Q: What chemical problem does this site pose for a binder?

A: The target is an X8 domain-containing protein from a flowering plant, and the site is made mostly of loops. Nonpolar side chains lie among serines, threonines and exposed backbone groups, so a binder has to cover greasy patches without depriving their polar neighbors of hydrogen bonds. All the structures and outcomes discussed here are computed, not measured.

Q: These are the starting sequences.

Target: MAKLPALCLCLLIFSSKTWCIAKPSTDETALQNNIEYACPLVDCSKFLQPGCPCFEPDNRMNHASVAMNVFYQRNGRNKWNCDFNNSGLITLTDPSYGGCVFE

Starting design, an 83-residue minibinder: GDDDEEEEAERGLRFLINLLNFAVRKGYISREIAERLIRLAIELHEKMPDERPEVPKFIFQLIYQTLKNQGLDVEEVLAEFMA

This is the structural model for those sequences.
Amino acid sequence: MAKLPALCLCLLIFSSKTWCIAKPSTDETALQNNIEYACPLVDCSKFLQPGCPCFEPDNRMNHASVAMNVFYQRNGRNKWNCDFNNSGLITLTDPSYGGCVFE
Amino acid sequence: GDDDEEEEAERGLRFLINLLNFAVRKGYISREIAERLIRLAIELHEKMPDERPEVPKFIFQLIYQTLKNQGLDVEEVLAEFMA
Repeated sequence: MAKLPALCLCLLIFSSKTWCIAKPSTDETALQNNIEYACPLVDCSKFLQPGCPCFEPDNRMNHASVAMNVFYQRNGRNKWNCDFNNSGLITLTDPSYGGCVFE
Repeated sequence: GDDDEEEEAERGLRFLINLLNFAVRKGYISREIAERLIRLAIELHEKMPDERPEVPKFIFQLIYQTLKNQGLDVEEVLAEFMA
């Protein structure tokens, strides 16, 4: 094993994290549909209830984005897991805010 | 037209960057958080031409919640910034 394998592994780790959020233009019906699709699959009751850090702001854009991202992360960050009928947006920048840390 | 929407989006983005820099100067937000929100705003603006009009509104909501979570009266912070 040449010295390059250890360096290659480090580079892969540093370059790989992405997130999934709803496109800012997504309408309320699509946001609700995204919530209703993702939440049963990731059990949103564990991170999207009043009092949880990611519950606020209490609107569909936020709730859909948090749920979509959990779904995306737990399914391996494949591009199709952020499609959500073309309403999903993959970011290279961590979309966390305030006390809400995106997975 | 499209030019008018792009100018409005760029003005919105500059307003948010100035607000974030102001908040850092006042100690309301850490530099690390502000830089991340600025990077996110720029990423969305550059990569998503069709979403550009909505980007400033979206980012502003994140700034608003970040200030609120620090226990600040966000309307007073905004009034201070705009004075």

How do the two fit together?

A: The binder's second helix runs along the target from Leu89 to Ser96. Its third helix meets the target around Pro24, Pro57, Met61 and Tyr97.

Q: What does the replacement L44F do in the second helix?

A: It brings a large predicted loss. The binder's Leu44 rests against target Leu89, and phenylalanine keeps that contact while also reaching Ile21 and Pro24. However, binder Leu40 leaves target Thr91, and binder Glu54 leaves target Pro24 and Ser25. The bulky ring may gain its contacts by displacing its neighbors.

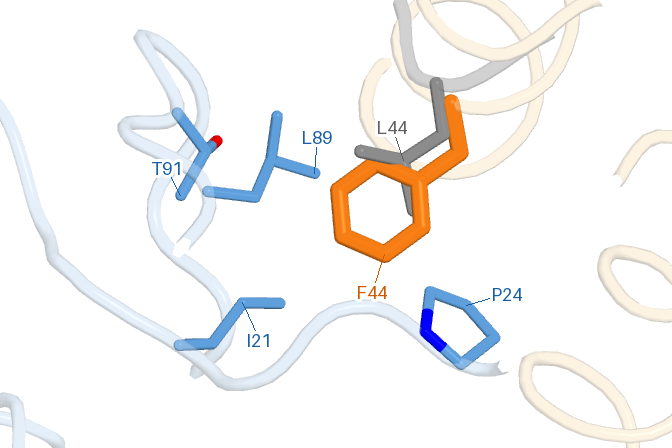
L44F is shown with the old side chain in gray, the new one in orange, and target Ile21, Pro24, Leu89 and Thr91 in blue. The close-ups each come from a single predicted structure, whose polar contacts are dashed; only those that persist from model to model count as bonds in the text.

Q: What about E51M, in the third helix?

A: Predicted binding is sharply reduced. The binder's Glu51 hydrogen-bonds to both the side chain and the backbone of target Ser25. Methionine still touches the serine but makes neither bond, which probably accounts for the loss.

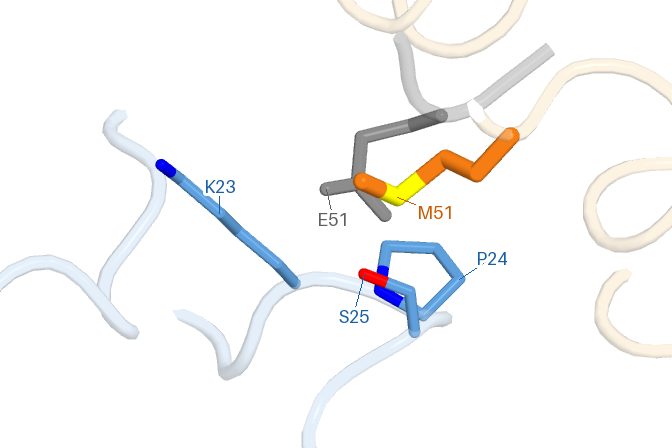
E51M is shown beside target Lys23, Pro24 and Ser25.

Q: And L62I, in the same helix?

A: It is predicted to destabilize the complex greatly. Leucine and isoleucine both lie against target Tyr97, so the contacts do not explain this. Isoleucine branches closer to the backbone, which may suit the helix or the tyrosine ring less well.

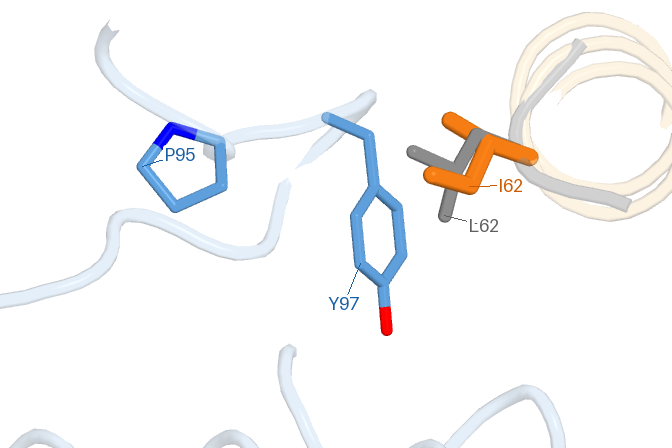
L62I is shown near target Pro95 and Tyr97.

Q: How does R36A fare?

A: This variant is predicted to be severely damaging. From the second helix, the binder's Arg36 lies along target Asp94 and Ser96 and hydrogen-bonds to the Ser96 backbone. Alanine has neither the reach nor a side-chain donor, a likely cause, although the variant yields no reliable arrangement to inspect.

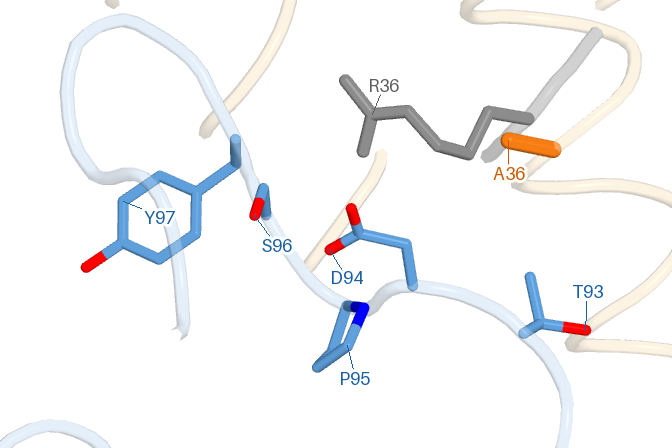
R36A is shown with the target stretch from Thr93 to Tyr97.

Q: What happens with E43W, further along that helix?

A: The predicted loss is large. The binder's Glu43 touches target Thr91 and Leu92, and hydrogen-bonds to the backbone of Leu92 and Thr93 and to the Thr93 side chain. With tryptophan, the binder's placement becomes uncertain. Presumably a big ring cannot stand in for a carboxylate that accepts several bonds.

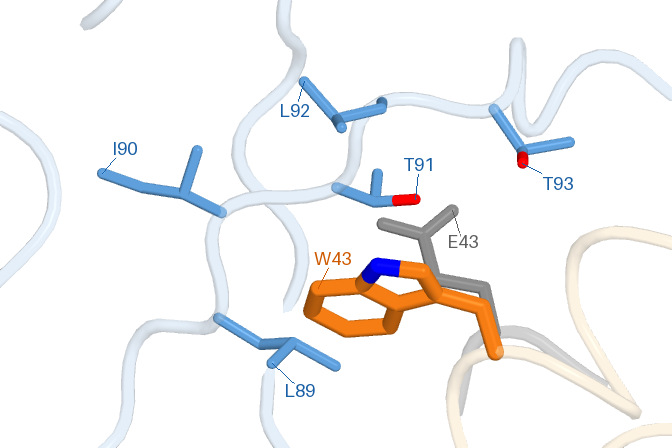
E43W is shown with the target stretch from Leu89 to Thr93.

Q: What does K47Q do near the end of that helix?

A: It gives a predicted gain and becomes the best design so far, so Gln47 is carried forward. The binder's Lys47 only grazes target Leu92, and glutamine has no consistent partner on the target. The contacts offer no explanation, though removing a positive charge at the edge of the interface may help.

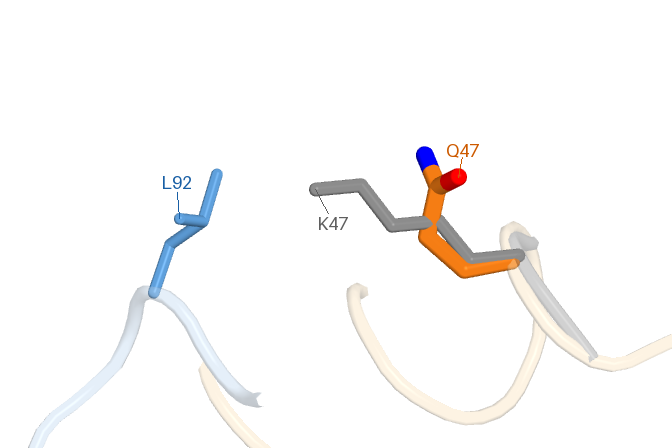
K47Q is shown next to target Leu92.

Q: With Gln47 in place, what does E51M do?

A: Predicted binding is reduced, though less steeply than before. In this background the binder's Glu51 touches target Lys23 and Pro24 as well as Ser25. Methionine stays against Lys23 and Ser25 but gives up Pro24 and the hydrogen bonds to the serine. Both backgrounds suggest that those bonds matter.

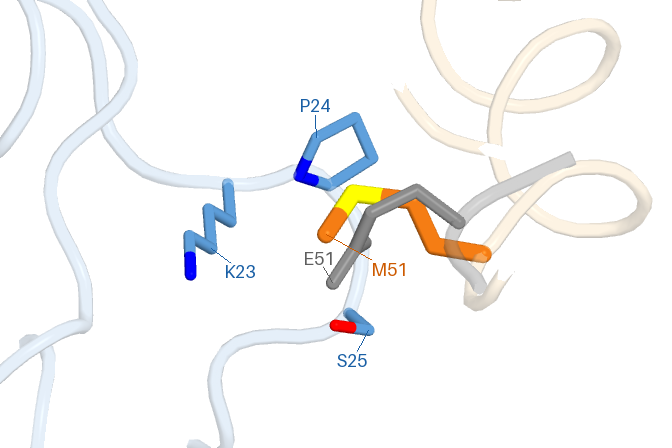
E51M in the Gln47 design is shown with target Lys23, Pro24 and Ser25.

Q: What about F58Y, in the third helix?

A: It is predicted to stabilize the complex, and Tyr58 joins Gln47 in the best design so far. Either ring sits against a nonpolar patch formed by target Ile21, Pro24 and Met61. The added hydroxyl shows no hydrogen bond to the target, so the source of the gain is unclear.

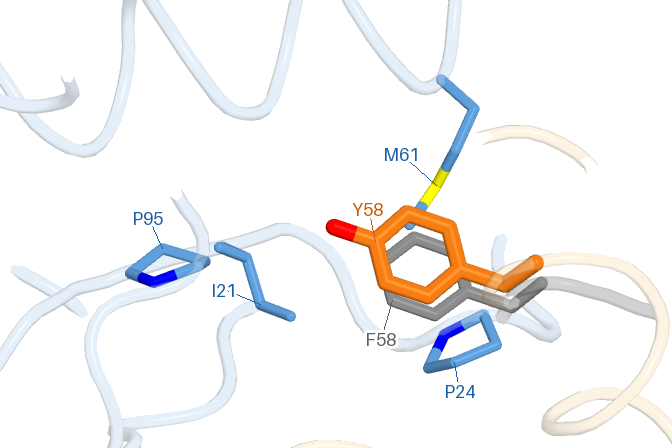
F58Y is shown among target Ile21, Pro24, Met61 and Pro95.

Q: And Y58N at that same position?

A: A large predicted loss follows. The binder's Tyr58 covers that patch, whereas the asparagine variant has no dependable placement on the target. A short amide is probably too small and polar for a surface that accommodates both phenylalanine and tyrosine.

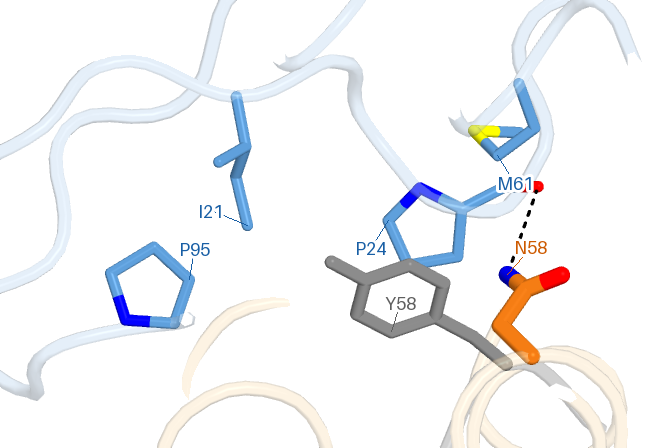
Y58N is shown among target Ile21, Pro24, Met61 and Pro95.

Q: How does Q65H turn out?

A: It is predicted to be tolerated, with no real change, and glutamine stays. In the third helix, the binder's Gln65 touches target Glu56, Pro57 and Tyr97. Histidine keeps the latter two, while binder Asn69 gains a contact with target Gly98. These changes may offset each other, or the Glu56 contact may matter little.

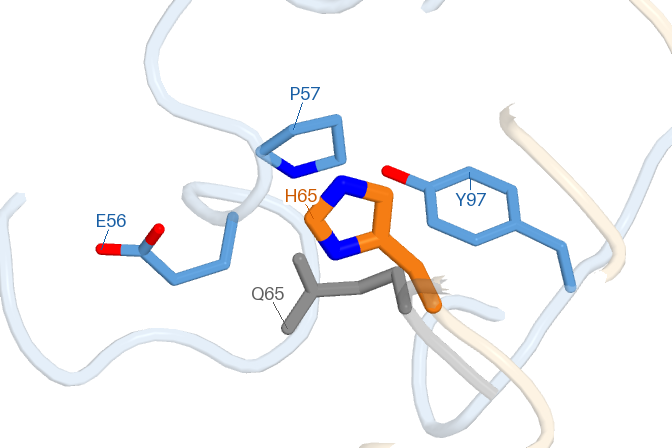
Q65H is shown with target Glu56, Pro57 and Tyr97.

Q: What does E43D do?

A: It is predicted to destabilize the complex. Aspartate keeps the hydrogen bond to the side chain of target Thr93 but loses glutamate's backbone bonds and its contacts with Thr91 and Leu92. Binder Gln47 gains a bond to the backbone of target Ile90, yet binder Leu40 leaves Thr91, and binder Arg36 loses a bond it has by now formed to the Asp94 backbone. The charge is the same, so the shorter reach is the likely problem.

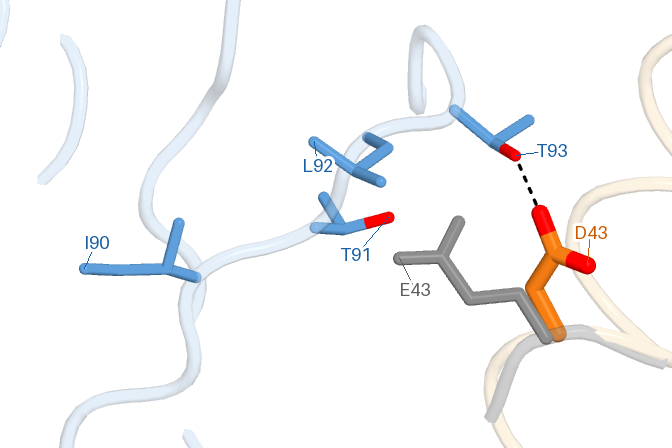
E43D is shown with target Ile90, Thr91, Leu92 and Thr93.

Q: What is the effect of L62E?

A: Predicted binding is greatly reduced. The binder's Leu62 leans on target Tyr97, and with glutamate no trustworthy complex emerges. A charged group probably pays too much to shed its water against an aromatic ring.

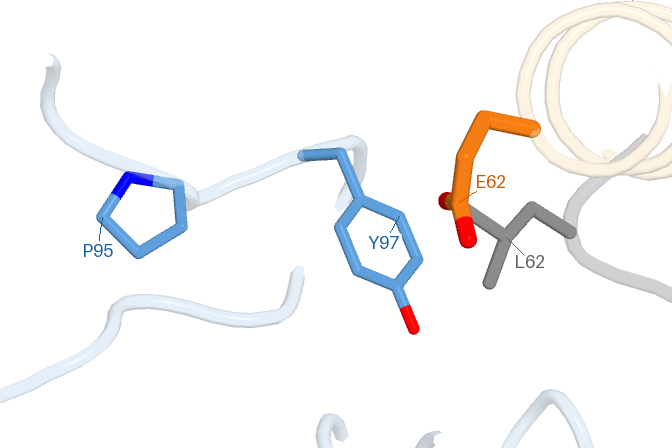
L62E is shown near target Pro95 and Tyr97.

Q: And L62V?

A: Valine is predicted to be damaging, though less so than isoleucine or glutamate. It still touches target Tyr97. Binder Asn69 gains a contact with target Gly98, while binder Glu51 loses target Pro24. Valine branches near the backbone as isoleucine does, suggesting that leucine's shape counts along with its nonpolar character. Why valine costs less is unclear.

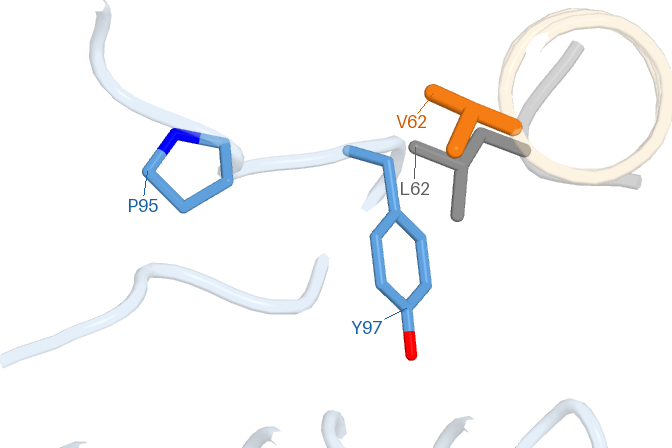
L62V is shown near target Pro95 and Tyr97.

Q: What comes of E43H?

A: The result is a large predicted loss. Histidine touches only target Thr91 and makes none of glutamate's hydrogen bonds. Binder Arg36 also loses its bond to the target's Asp94 backbone and its close fit against Ser96, and binder Leu40 leaves Thr91. Together with tryptophan and aspartate, this suggests that the position needs both glutamate's length and its carboxylate.

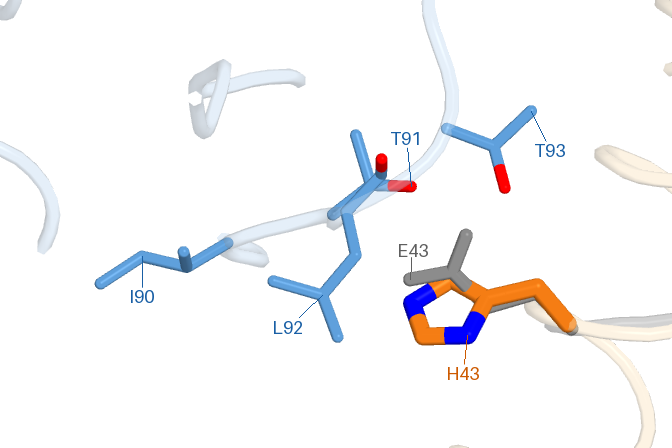
E43H is shown with target Ile90, Thr91, Leu92 and Thr93.

Q: How does E51D compare?

A: Predicted binding is essentially unchanged, and Glu51 is retained. Aspartate gives up target Lys23 and Pro24 but keeps the hydrogen bonds to the side chain and backbone of Ser25, while binder Gln47 picks up target Leu89. Set beside methionine, this implies that bonding to the serine matters more than length here.

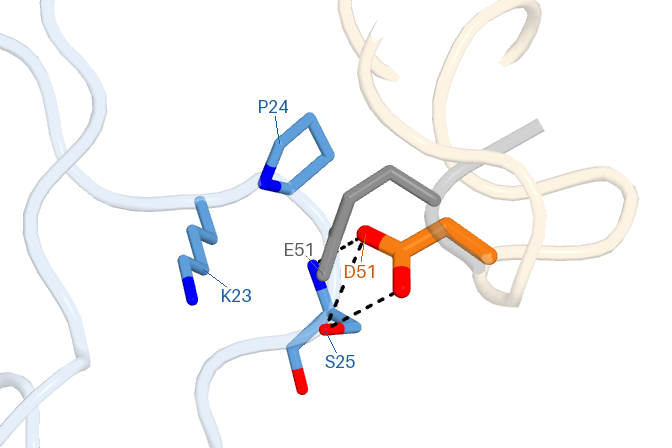
E51D is shown beside target Lys23, Pro24 and Ser25.

Q: What about L20A, in the first helix?

A: It is predicted to be advantageous, and Ala20 enters the best design so far. Neither leucine nor alanine has a lasting contact with the target, but binder Leu37 now reaches target Tyr97. The smaller side chain may let the binder's helices settle differently, an indirect effect.

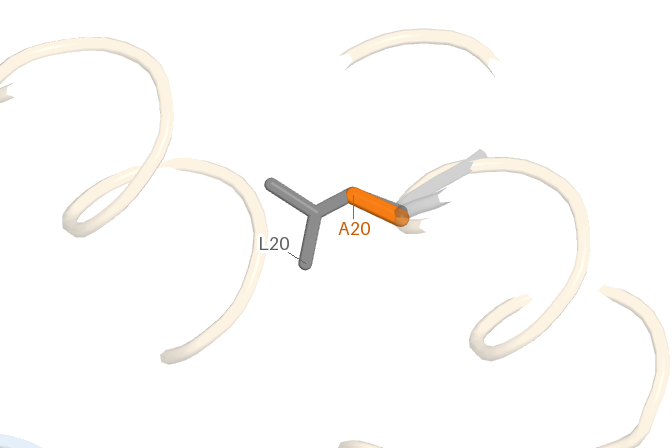
L20A is shown with no target residue close enough to be drawn.

Q: What does R36F do?

A: It is predicted to destabilize the complex severely. The binder's Arg36 hydrogen-bonds to the backbone of target Asp94 and Ser96, and the phenylalanine variant cannot be placed with confidence. Since both a small and a large nonpolar replacement do badly, arginine's hydrogen bonds and perhaps its charge seem more important than bulk.

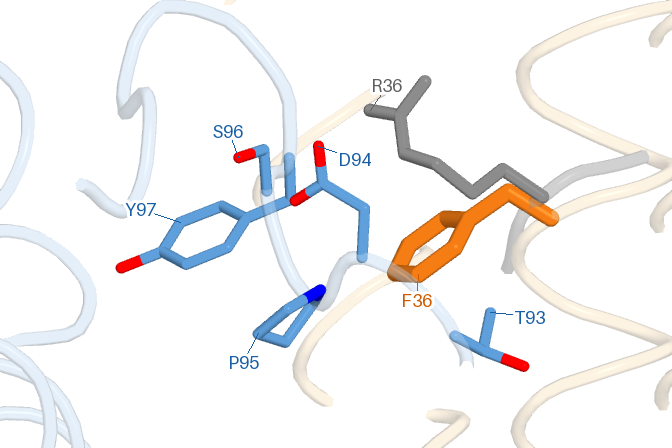
R36F is shown with the target stretch from Thr93 to Tyr97.

Q: Which design is best overall?

A: The one carrying K47Q, F58Y and L20A, which shows a large predicted gain over the start and a confidently modelled interface.

Its sequence is: GDDDEEEEAERGLRFLINLANFAVRKGYISREIAERLIRLAIELHEQMPDERPEVPKYIFQLIYQTLKNQGLDVEEVLAEFMA

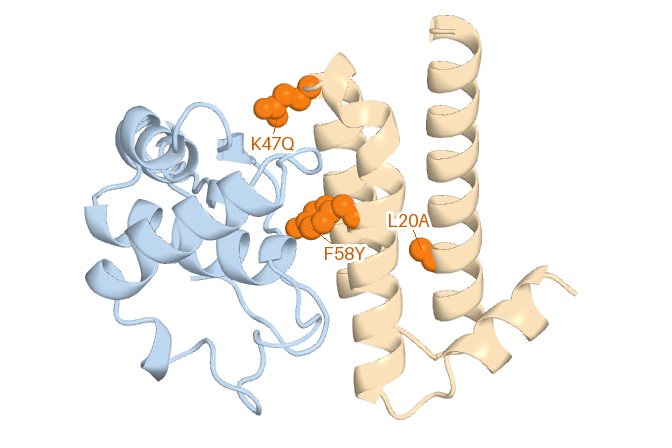
The whole final complex is shown with the target in pale blue, the binder in pale orange, and the side chains that differ from the start as orange spheres.

Q: What does this target want from a binder?

A: The predictions favor polar anchors for its loops: arginine at binder position 36 for the backbone of target Asp94 and Ser96, glutamate at 43 for Leu92 and Thr93, and either acidic residue at 51 for Ser25. Between these, they favor an aromatic ring at 58, preferably tyrosine, over target Ile21, Pro24 and Met61, with leucine at 44 against Leu89 and at 62 against Tyr97. Position 65 accepts glutamine or histidine, and glutamine at 47 and alanine at 20 are preferred despite having no steady hold on the target.

The predictions argue against nonpolar replacements for the anchors, a shorter acid or a ring at 43, a bulky ring at 44, a small polar residue at 58, and a negative charge or branching near the backbone at 62.